Editing a nanobody against a NIPSNAP domain-containing protein

The target is a NIPSNAP domain-containing protein from Pseudonocardiaceae: MSAEHPIVARMRLLRRMGFHQDCIYDECFATVTVYFWRVWRGVRDAVLAYSADECSAYRVWAEDFDERNPFVVDADLRLWGRVGDFLDVTAELLSLAHPRAPGHFPSGQPPAR

The starting nanobody, numbered sequentially along its chain, is: QVQLVESGGGLVQAGGSLRLSCAASGSTSNLHKMGWYRQAPGKQRDFLAVILRGGSTRYADSVKGRFTISRDNAKNTAYLQMNSLKVEDTAVYYCAARLLDRRPRVYWGQGTQVTVSS

Every structure and binding effect described here is a computer prediction, not a measurement.

What happens when the binder takes His32 to Gln in CDR1, Gly54 to Ala in CDR2 and Pro104 to Asn in CDR3? The modelled interface improves greatly, and this variant becomes the current lead. Gln32 rests against target Tyr50 as histidine did, and its amide adds a hydrogen bond to target Glu54. Ala54 keeps a backbone hydrogen bond to that glutamate and now packs against it too. Asn104 reaches target Phe71, where proline had no stable contact. Elsewhere, binder Trp108 meets target Cys28, while binder Arg102 loses its salt bridge to target Asp66. Each edit adds a contact, so none can take sole credit.

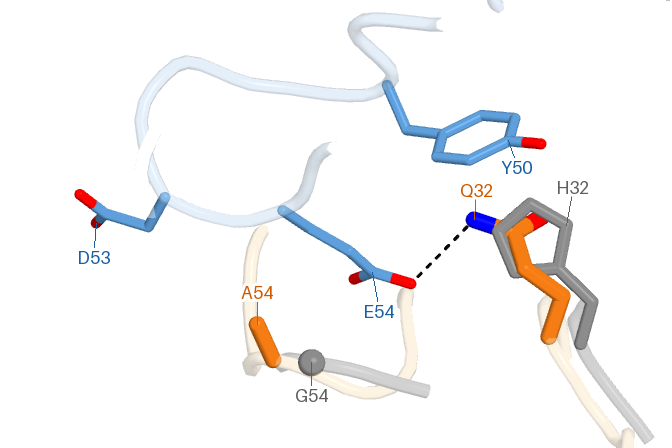
His32 to Gln and Gly54 to Ala near target Tyr50, Asp53 and Glu54, with old side chains gray, new ones orange and target residues blue. Throughout, dashed lines are the polar contacts of just the one model drawn; the text follows the consensus of the predictions, so the two can differ.

How does the current lead respond to Lys33 to Phe in CDR1 and Ala54 to His? Its modelled interface deteriorates sharply, with no reliable placement on the target. Binder Lys33 had formed a salt bridge with target Asp26, hydrogen-bonded to target Thr31 and lain against target Phe29. Phenylalanine can supply neither polar interaction, a plausible cause, although histidine may also fit poorly beside target Glu54.

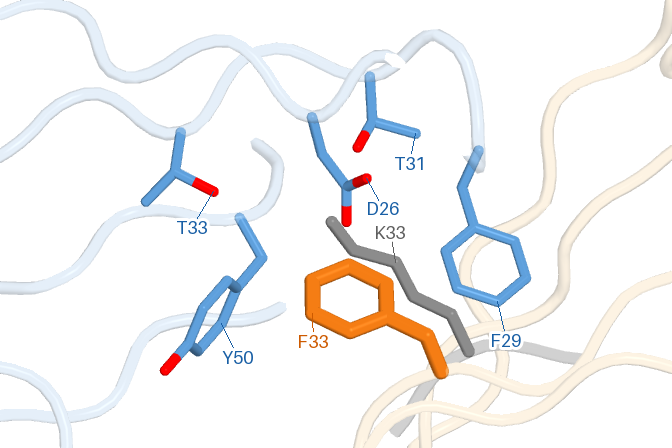
Lys33 to Phe beside target Asp26, Phe29 and Thr31.

What about Arg53 to Glu and Arg58 to Thr, both in CDR2? The modelled interface deteriorates. Binder position 53 keeps its backbone hydrogen bond to target Glu54, but Thr58 only grazes target Ala30, which arginine had both packed against and hydrogen-bonded. Binder Gln32 also loses its bond to Glu54, and some packing on target Cys28 and Tyr50 disappears. Placing an acid near the target's glutamate may contribute.

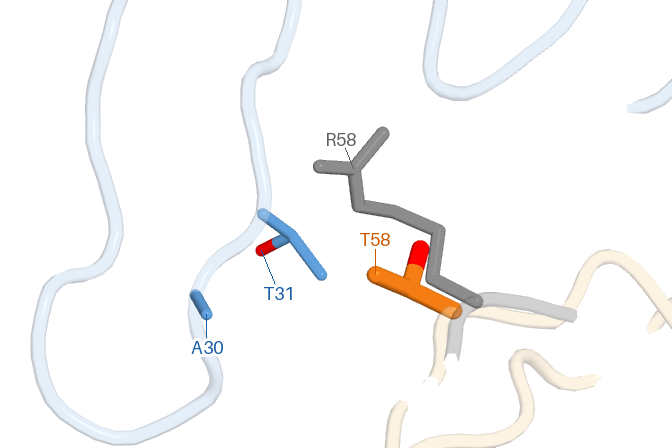
Arg58 to Thr beside target Ala30 and Thr31.

What do Leu52 to Pro and Ser56 to Tyr do in the same loop? They make the modelled interface deteriorate severely, leaving no dependable binding geometry. In the current lead, Leu52 lies against target Tyr50 and Ser56 hydrogen-bonds to target Ser51. Proline shrinks the hydrophobic side chain and constrains the backbone, while tyrosine needs much more room than serine, so either could be responsible.

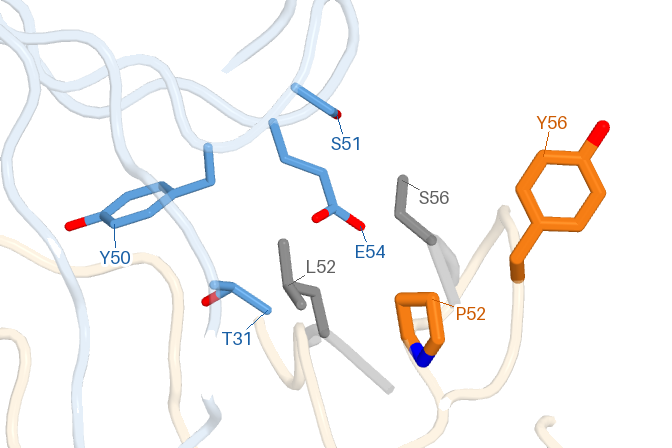
Leu52 to Pro and Ser56 to Tyr near target Tyr50, Ser51 and Glu54.

How do Arg98 to Ser and Asn104 to Met fare in CDR3? The modelled interface deteriorates markedly. Ser98 still touches target Phe29, but offers target Asp26 a hydrogen bond in place of a salt bridge. Binder position 104 moves from target Phe71 to target Ile24 and Asp26, and binder Asp101 and Arg102 lose their backbone bonds to target Asn69. New packing apparently does not make up for the lost polar contacts.

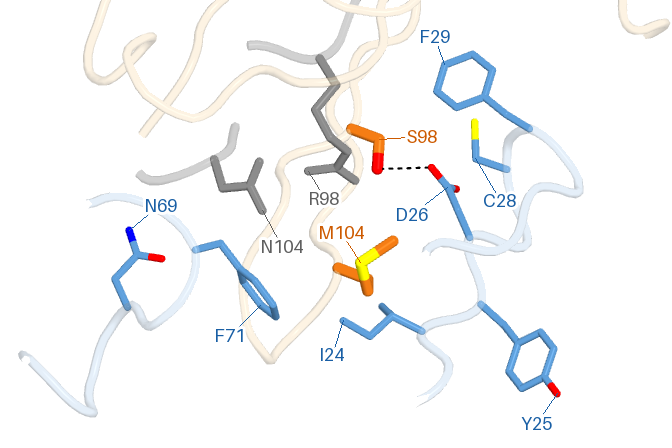
Arg98 to Ser and Asn104 to Met among target Ile24, Asp26, Phe29, Asn69 and Phe71.

What follows from Val50 to Ala and Arg53 to Asp in CDR2? There is a large deterioration in the modelled interface. Ala50 still reaches target Phe29, though with less hydrophobic surface to offer. Asp53 keeps the backbone bond to target Glu54 but brings a negative charge close to it, and binder Gln32 loses its bond there. Repulsion is a reasonable suspect, since that bond also vanished in the variant carrying Glu53.

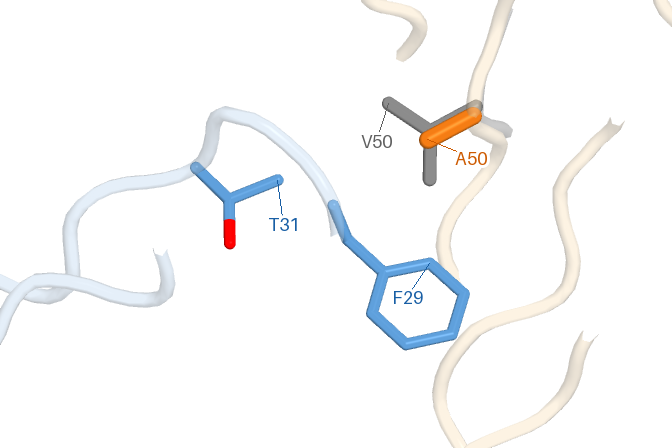
Val50 to Ala beside target Phe29 and Thr31.

And if the edits are Arg53 to Lys and, in CDR3, Leu99 to Val? The modelled interface improves, and both pass into the current lead. Lys53 preserves the positive charge and the backbone bond to target Glu54, while binder position 99 has no lasting target contact before or after. The only gain is packing between binder Lys33 and target Thr31, so the contacts explain little of this result.

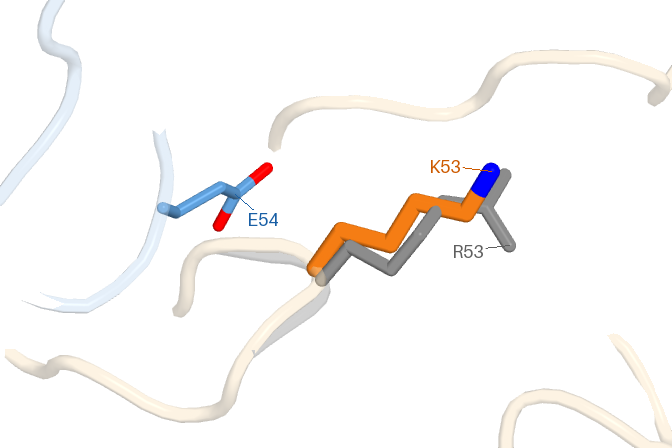
Arg53 to Lys beside target Glu54.

What comes of combining Gln32 to His, Arg98 to Glu and Asn104 to Ser? The modelled interface deteriorates drastically, and the binder's position becomes uncertain. In the current lead, Gln32 bonds to target Glu54, Arg98 pairs with target Asp26, and Asn104 now bonds to target Asn69. All three interactions are at risk, but the charge reversal stands out because it would set an acid against Asp26.

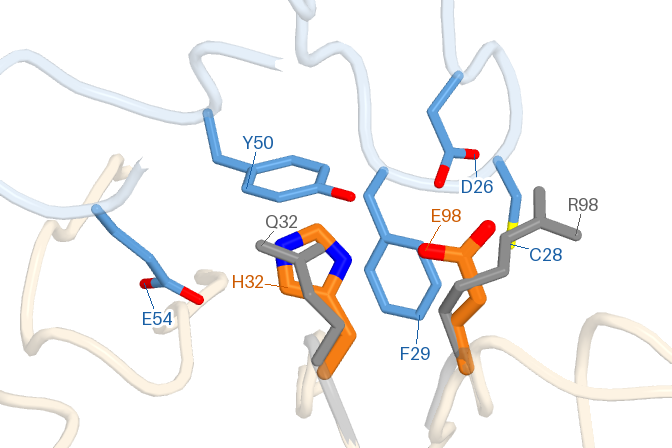
Arg98 to Glu and Gln32 to His, overlaid on the earlier pose, near target Asp26, Phe29, Tyr50 and Glu54.

What is the effect of Lys53 to Arg together with Arg105 to Pro in CDR3? The modelled interface deteriorates steeply. The backbone bond from binder position 53 to target Glu54 survives, and neither residue at 105 steadily touches the target. Next door, however, binder Asn104 loses its bond to target Asn69. The loop may have changed shape, but these modest contact changes do not show which edit matters.

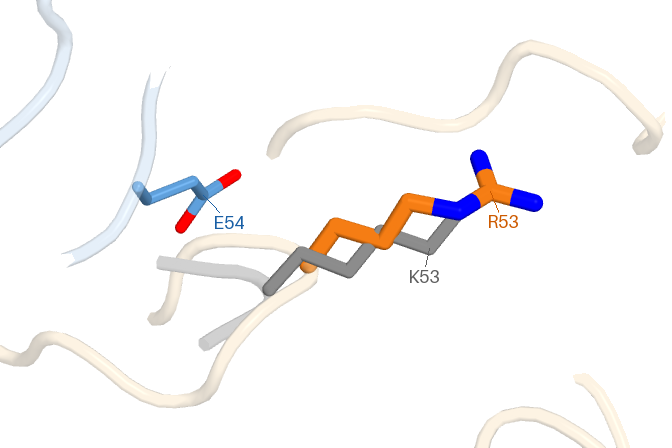
Lys53 to Arg beside target Glu54.

Where do Val50 to Gly and Ser56 to Thr take the design? The modelled interface deteriorates heavily, and the binder shifts. Gly50 hardly reaches target Phe29, and Thr56 gives up serine's by now faint contact with target Ser51. Despite new contacts elsewhere, binder Leu52 leaves target Tyr50 and binder Lys53 releases target Glu54. Valine's branched side chain probably helps seat the binder around Phe29.

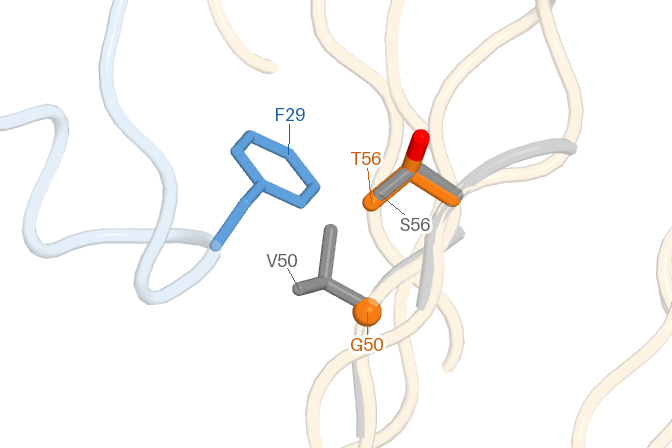
Val50 to Gly and Ser56 to Thr near target Phe29, with the old binder overlaid on the new pose.

What if the binder carries Ser56 to Gly, Arg98 to Lys and Arg102 to Phe? The modelled interface deteriorates greatly. Gly56 has no stable contact, and Lys98 retains the salt bridge to target Asp26. Arg102 had engaged target Asn69 and Asp74, whereas Phe102 settles into a broad patch including target Val73, Arg78 and Arg82. The binder moves, its Gln32, Lys33 and Leu52 losing contacts with target Glu54, Thr31 and Tyr50 respectively. Even an extensive new patch may not repay disturbing the existing ones.

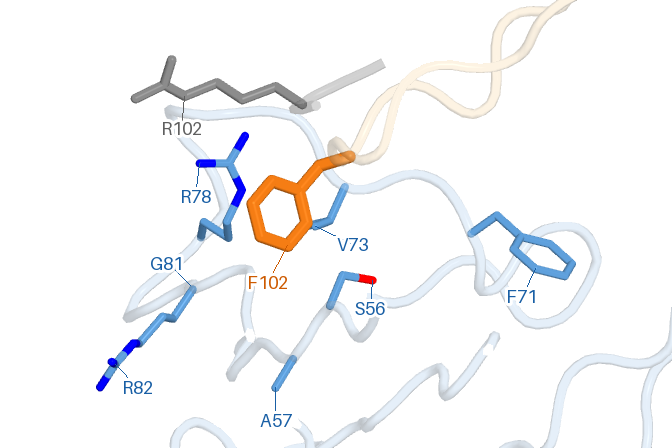
Arg102 to Phe near target Val73, Arg78 and Arg82, with the old binder overlaid on the new pose.

How do Gly35 to Ala, Arg58 to Gly and Ala96 to Pro, one in each CDR, play out? The modelled interface deteriorates. Ala35 packs more fully against target Phe29 and Pro96 stays on that ring, but Gly58 loses arginine's bonds to the backbone of target Phe29 and Ala30. The binder shifts, parting its Leu52 from target Tyr50 and its Lys53 from target Glu54. Crowding around Phe29 or a looser CDR2 could be the cause.

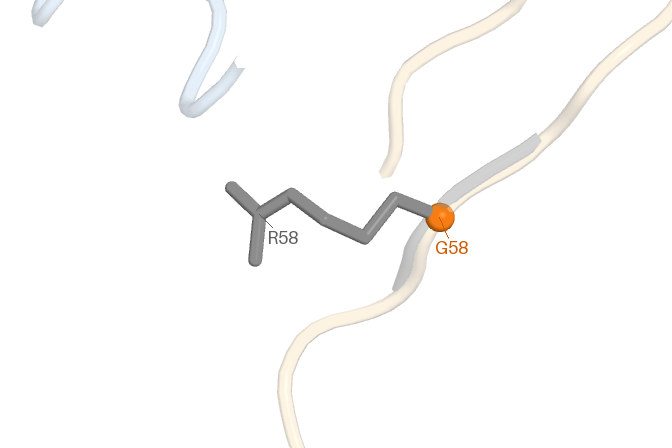
Arg58 to Gly, with the old binder overlaid on the new pose and no target residue near enough to draw.

What results from Lys33 to Ser with Ala54 to Tyr? The modelled interface deteriorates strongly. Ser33 still touches target Phe29 but loses the salt bridge to target Asp26 and the packing on target Thr31. Tyr54 keeps alanine's contacts and extends to target Val83, while the binder moves and its Asp101 and Arg102 let go of target Asn69. Both the missing charge and the added bulk are plausible causes.

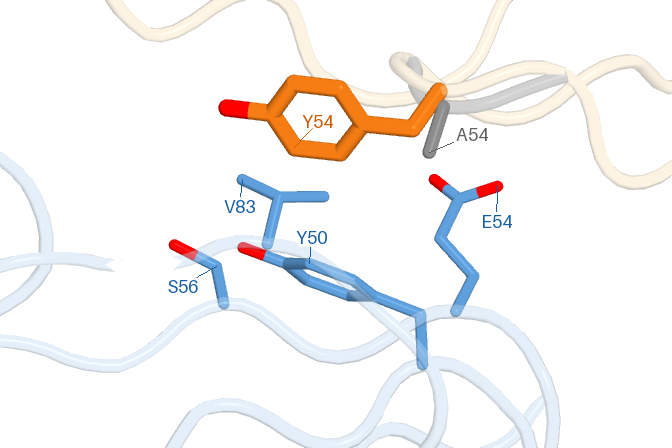
Ala54 to Tyr near target Tyr50, Glu54 and Val83, with the old binder overlaid on the new pose.

How about Ala54 to Ser and, in CDR3, Leu100 to Ser? The modelled interface deteriorates by a wide margin. Ser54 adds a hydrogen bond to target Glu54, but Ser100 only brushes target Tyr50 and Val72, where leucine had packed against the rings of target Tyr50 and Phe71. Binder Asn104 also loses its bond to target Asn69. The lost hydrophobic contact likely outweighs the new polar one.

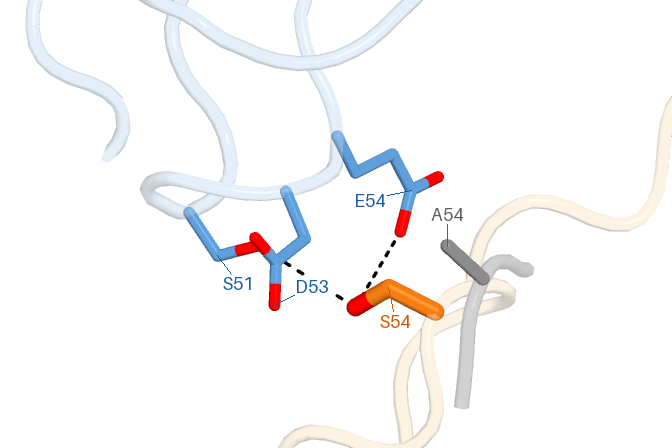
Ala54 to Ser beside target Ser51, Asp53 and Glu54.

What do Val50 to Leu, Ala97 to Ile and Arg102 to Ser bring? The modelled interface deteriorates badly, and no convincing complex emerges. Binder Val50 had sat against target Phe29, with Ala97 just touching it, so larger side chains may overfill this region or distort the binder. Ser102 also cannot form arginine's salt bridge to target Asp74.

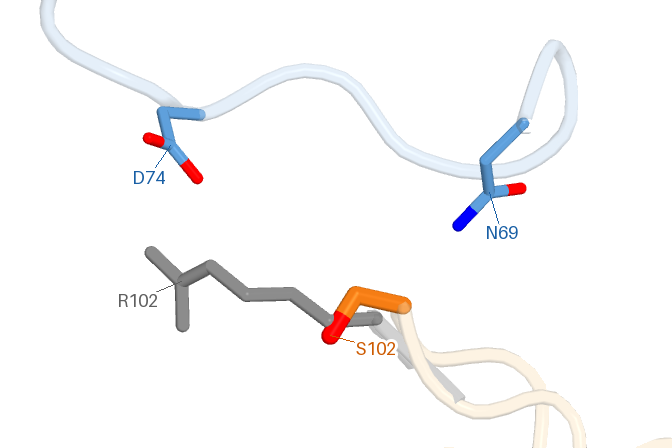
Arg102 to Ser, overlaid on the earlier pose, near target Asn69 and Asp74.

What happens with Leu52 to Asn and, late in CDR3, Val106 to Met? The modelled interface deteriorates sharply, with no trustworthy pose to inspect. Binder Leu52 had covered target Tyr50, and binder Val106 had fitted against target Cys28 and Phe29. Asparagine may be too polar for the first site, or methionine too long for the second.

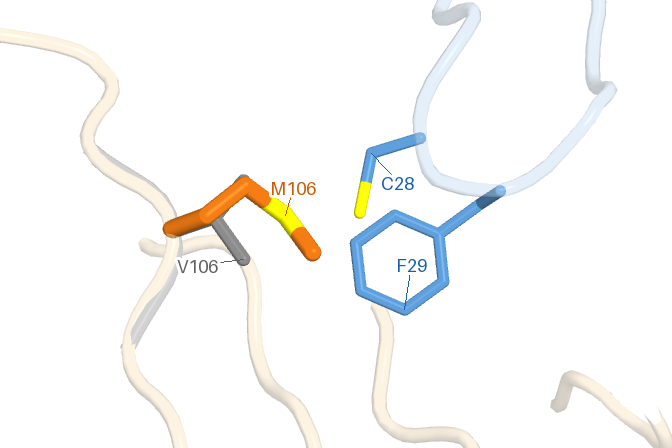
Val106 to Met, overlaid on the earlier pose, beside target Cys28 and Phe29.

How do Gln32 to His and Arg98 to Glu behave alongside Asp101 to Ser? Again the modelled interface deteriorates drastically, and the binder finds no clear placement. Asp101's link to target Asn69 was a backbone hydrogen bond, which serine could in principle keep. Since the starting design docked with His32, suspicion falls mainly on the acid at binder position 98 facing target Asp26, though no variant isolates it.

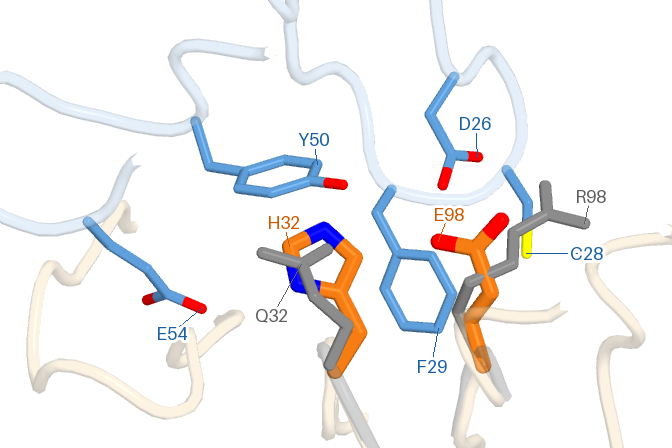
Arg98 to Glu and Gln32 to His, overlaid on the earlier pose, with target Asp26, Cys28, Phe29, Tyr50 and Glu54.

What about Gln32 to Thr, Lys33 to Asn and Ser56 to Arg? The modelled interface deteriorates severely, leaving the arrangement of the complex unresolved. Thr32 may be too short to reach target Glu54 as glutamine did, and neutral Asn33 cannot make lysine's salt bridge to target Asp26. Arg56 adds bulk where serine had only skimmed target Ser51.

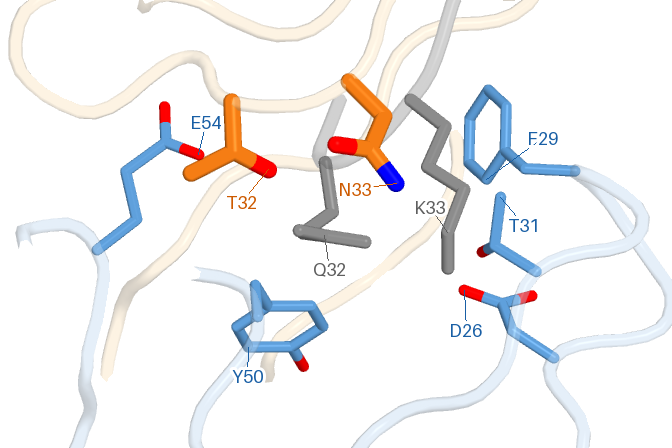
Lys33 to Asn and Gln32 to Thr near target Asp26, Thr31, Tyr50 and Glu54.

What follows from Thr57 to Ala and Arg58 to Asn in CDR2, with Arg105 to Pro? The modelled interface improves, and the current lead takes all three edits. None of the new residues holds a steady target contact, so Arg58's bonds to the backbone of target Phe29 and Ala30 are gone. Instead, binder Phe47 packs against target Ala30 and binder Val50 against target Thr31, perhaps reflecting closer seating. Pro105 also appeared in a much poorer variant, as did other replacements of Arg58 in poorer ones, so the gain can only be credited to the combination.

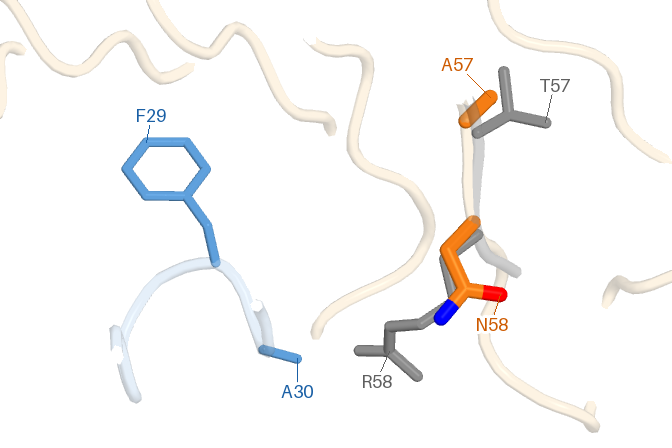
Arg58 to Asn and Thr57 to Ala near target Phe29 and Ala30.

That variant is the best overall, with a confidently modelled interface greatly improved over the start. It carries His32 to Gln, Arg53 to Lys, Gly54 to Ala, Thr57 to Ala, Arg58 to Asn, Leu99 to Val, Pro104 to Asn and Arg105 to Pro.

Its sequence is: QVQLVESGGGLVQAGGSLRLSCAASGSTSNLQKMGWYRQAPGKQRDFLAVILKAGSANYADSVKGRFTISRDNAKNTAYLQMNSLKVEDTAVYYCAARVLDRRNPVYWGQGTQVTVSS

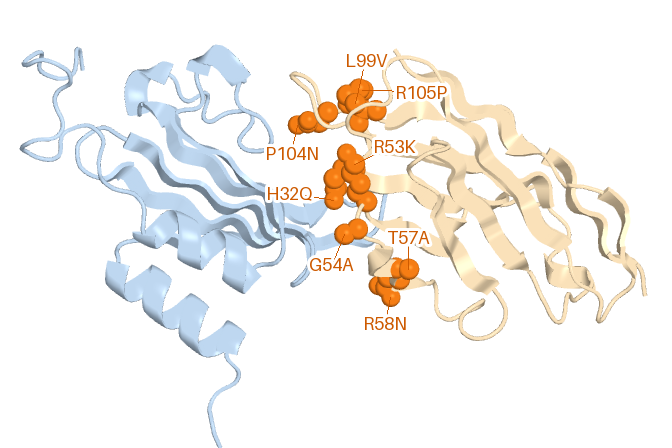
The whole final complex, with the target pale blue, the binder pale orange and side chains that differ from the start as orange spheres.

The predictions favor a binder that surrounds target Cys28 and Phe29 with closely fitted hydrophobic and aromatic side chains, here Tyr37, Phe47, Val50, Ala96, Val106 and Trp108. They also favor positive charges from binder Lys33 and Arg98 facing target Asp26, and leucines at binder positions 52 and 100 against target Tyr50, the latter also reaching target Phe71. Around target Glu54, the preferred binder residues are a hydrogen-bonding Gln32, a basic Lys53 and a small Ala54. Binder positions 101, 102 and 104 hold target Asn69, mostly through backbone hydrogen bonds, so CDR3's shape probably matters too.

Because the edits always came in groups, the warnings are inferences. The predictions argue against acids at binder positions 53 and 98, neutral residues at 33 and 98, polar replacements for the two leucines, and either shrinking or enlarging Val50. They favor new contacts that leave this core in place.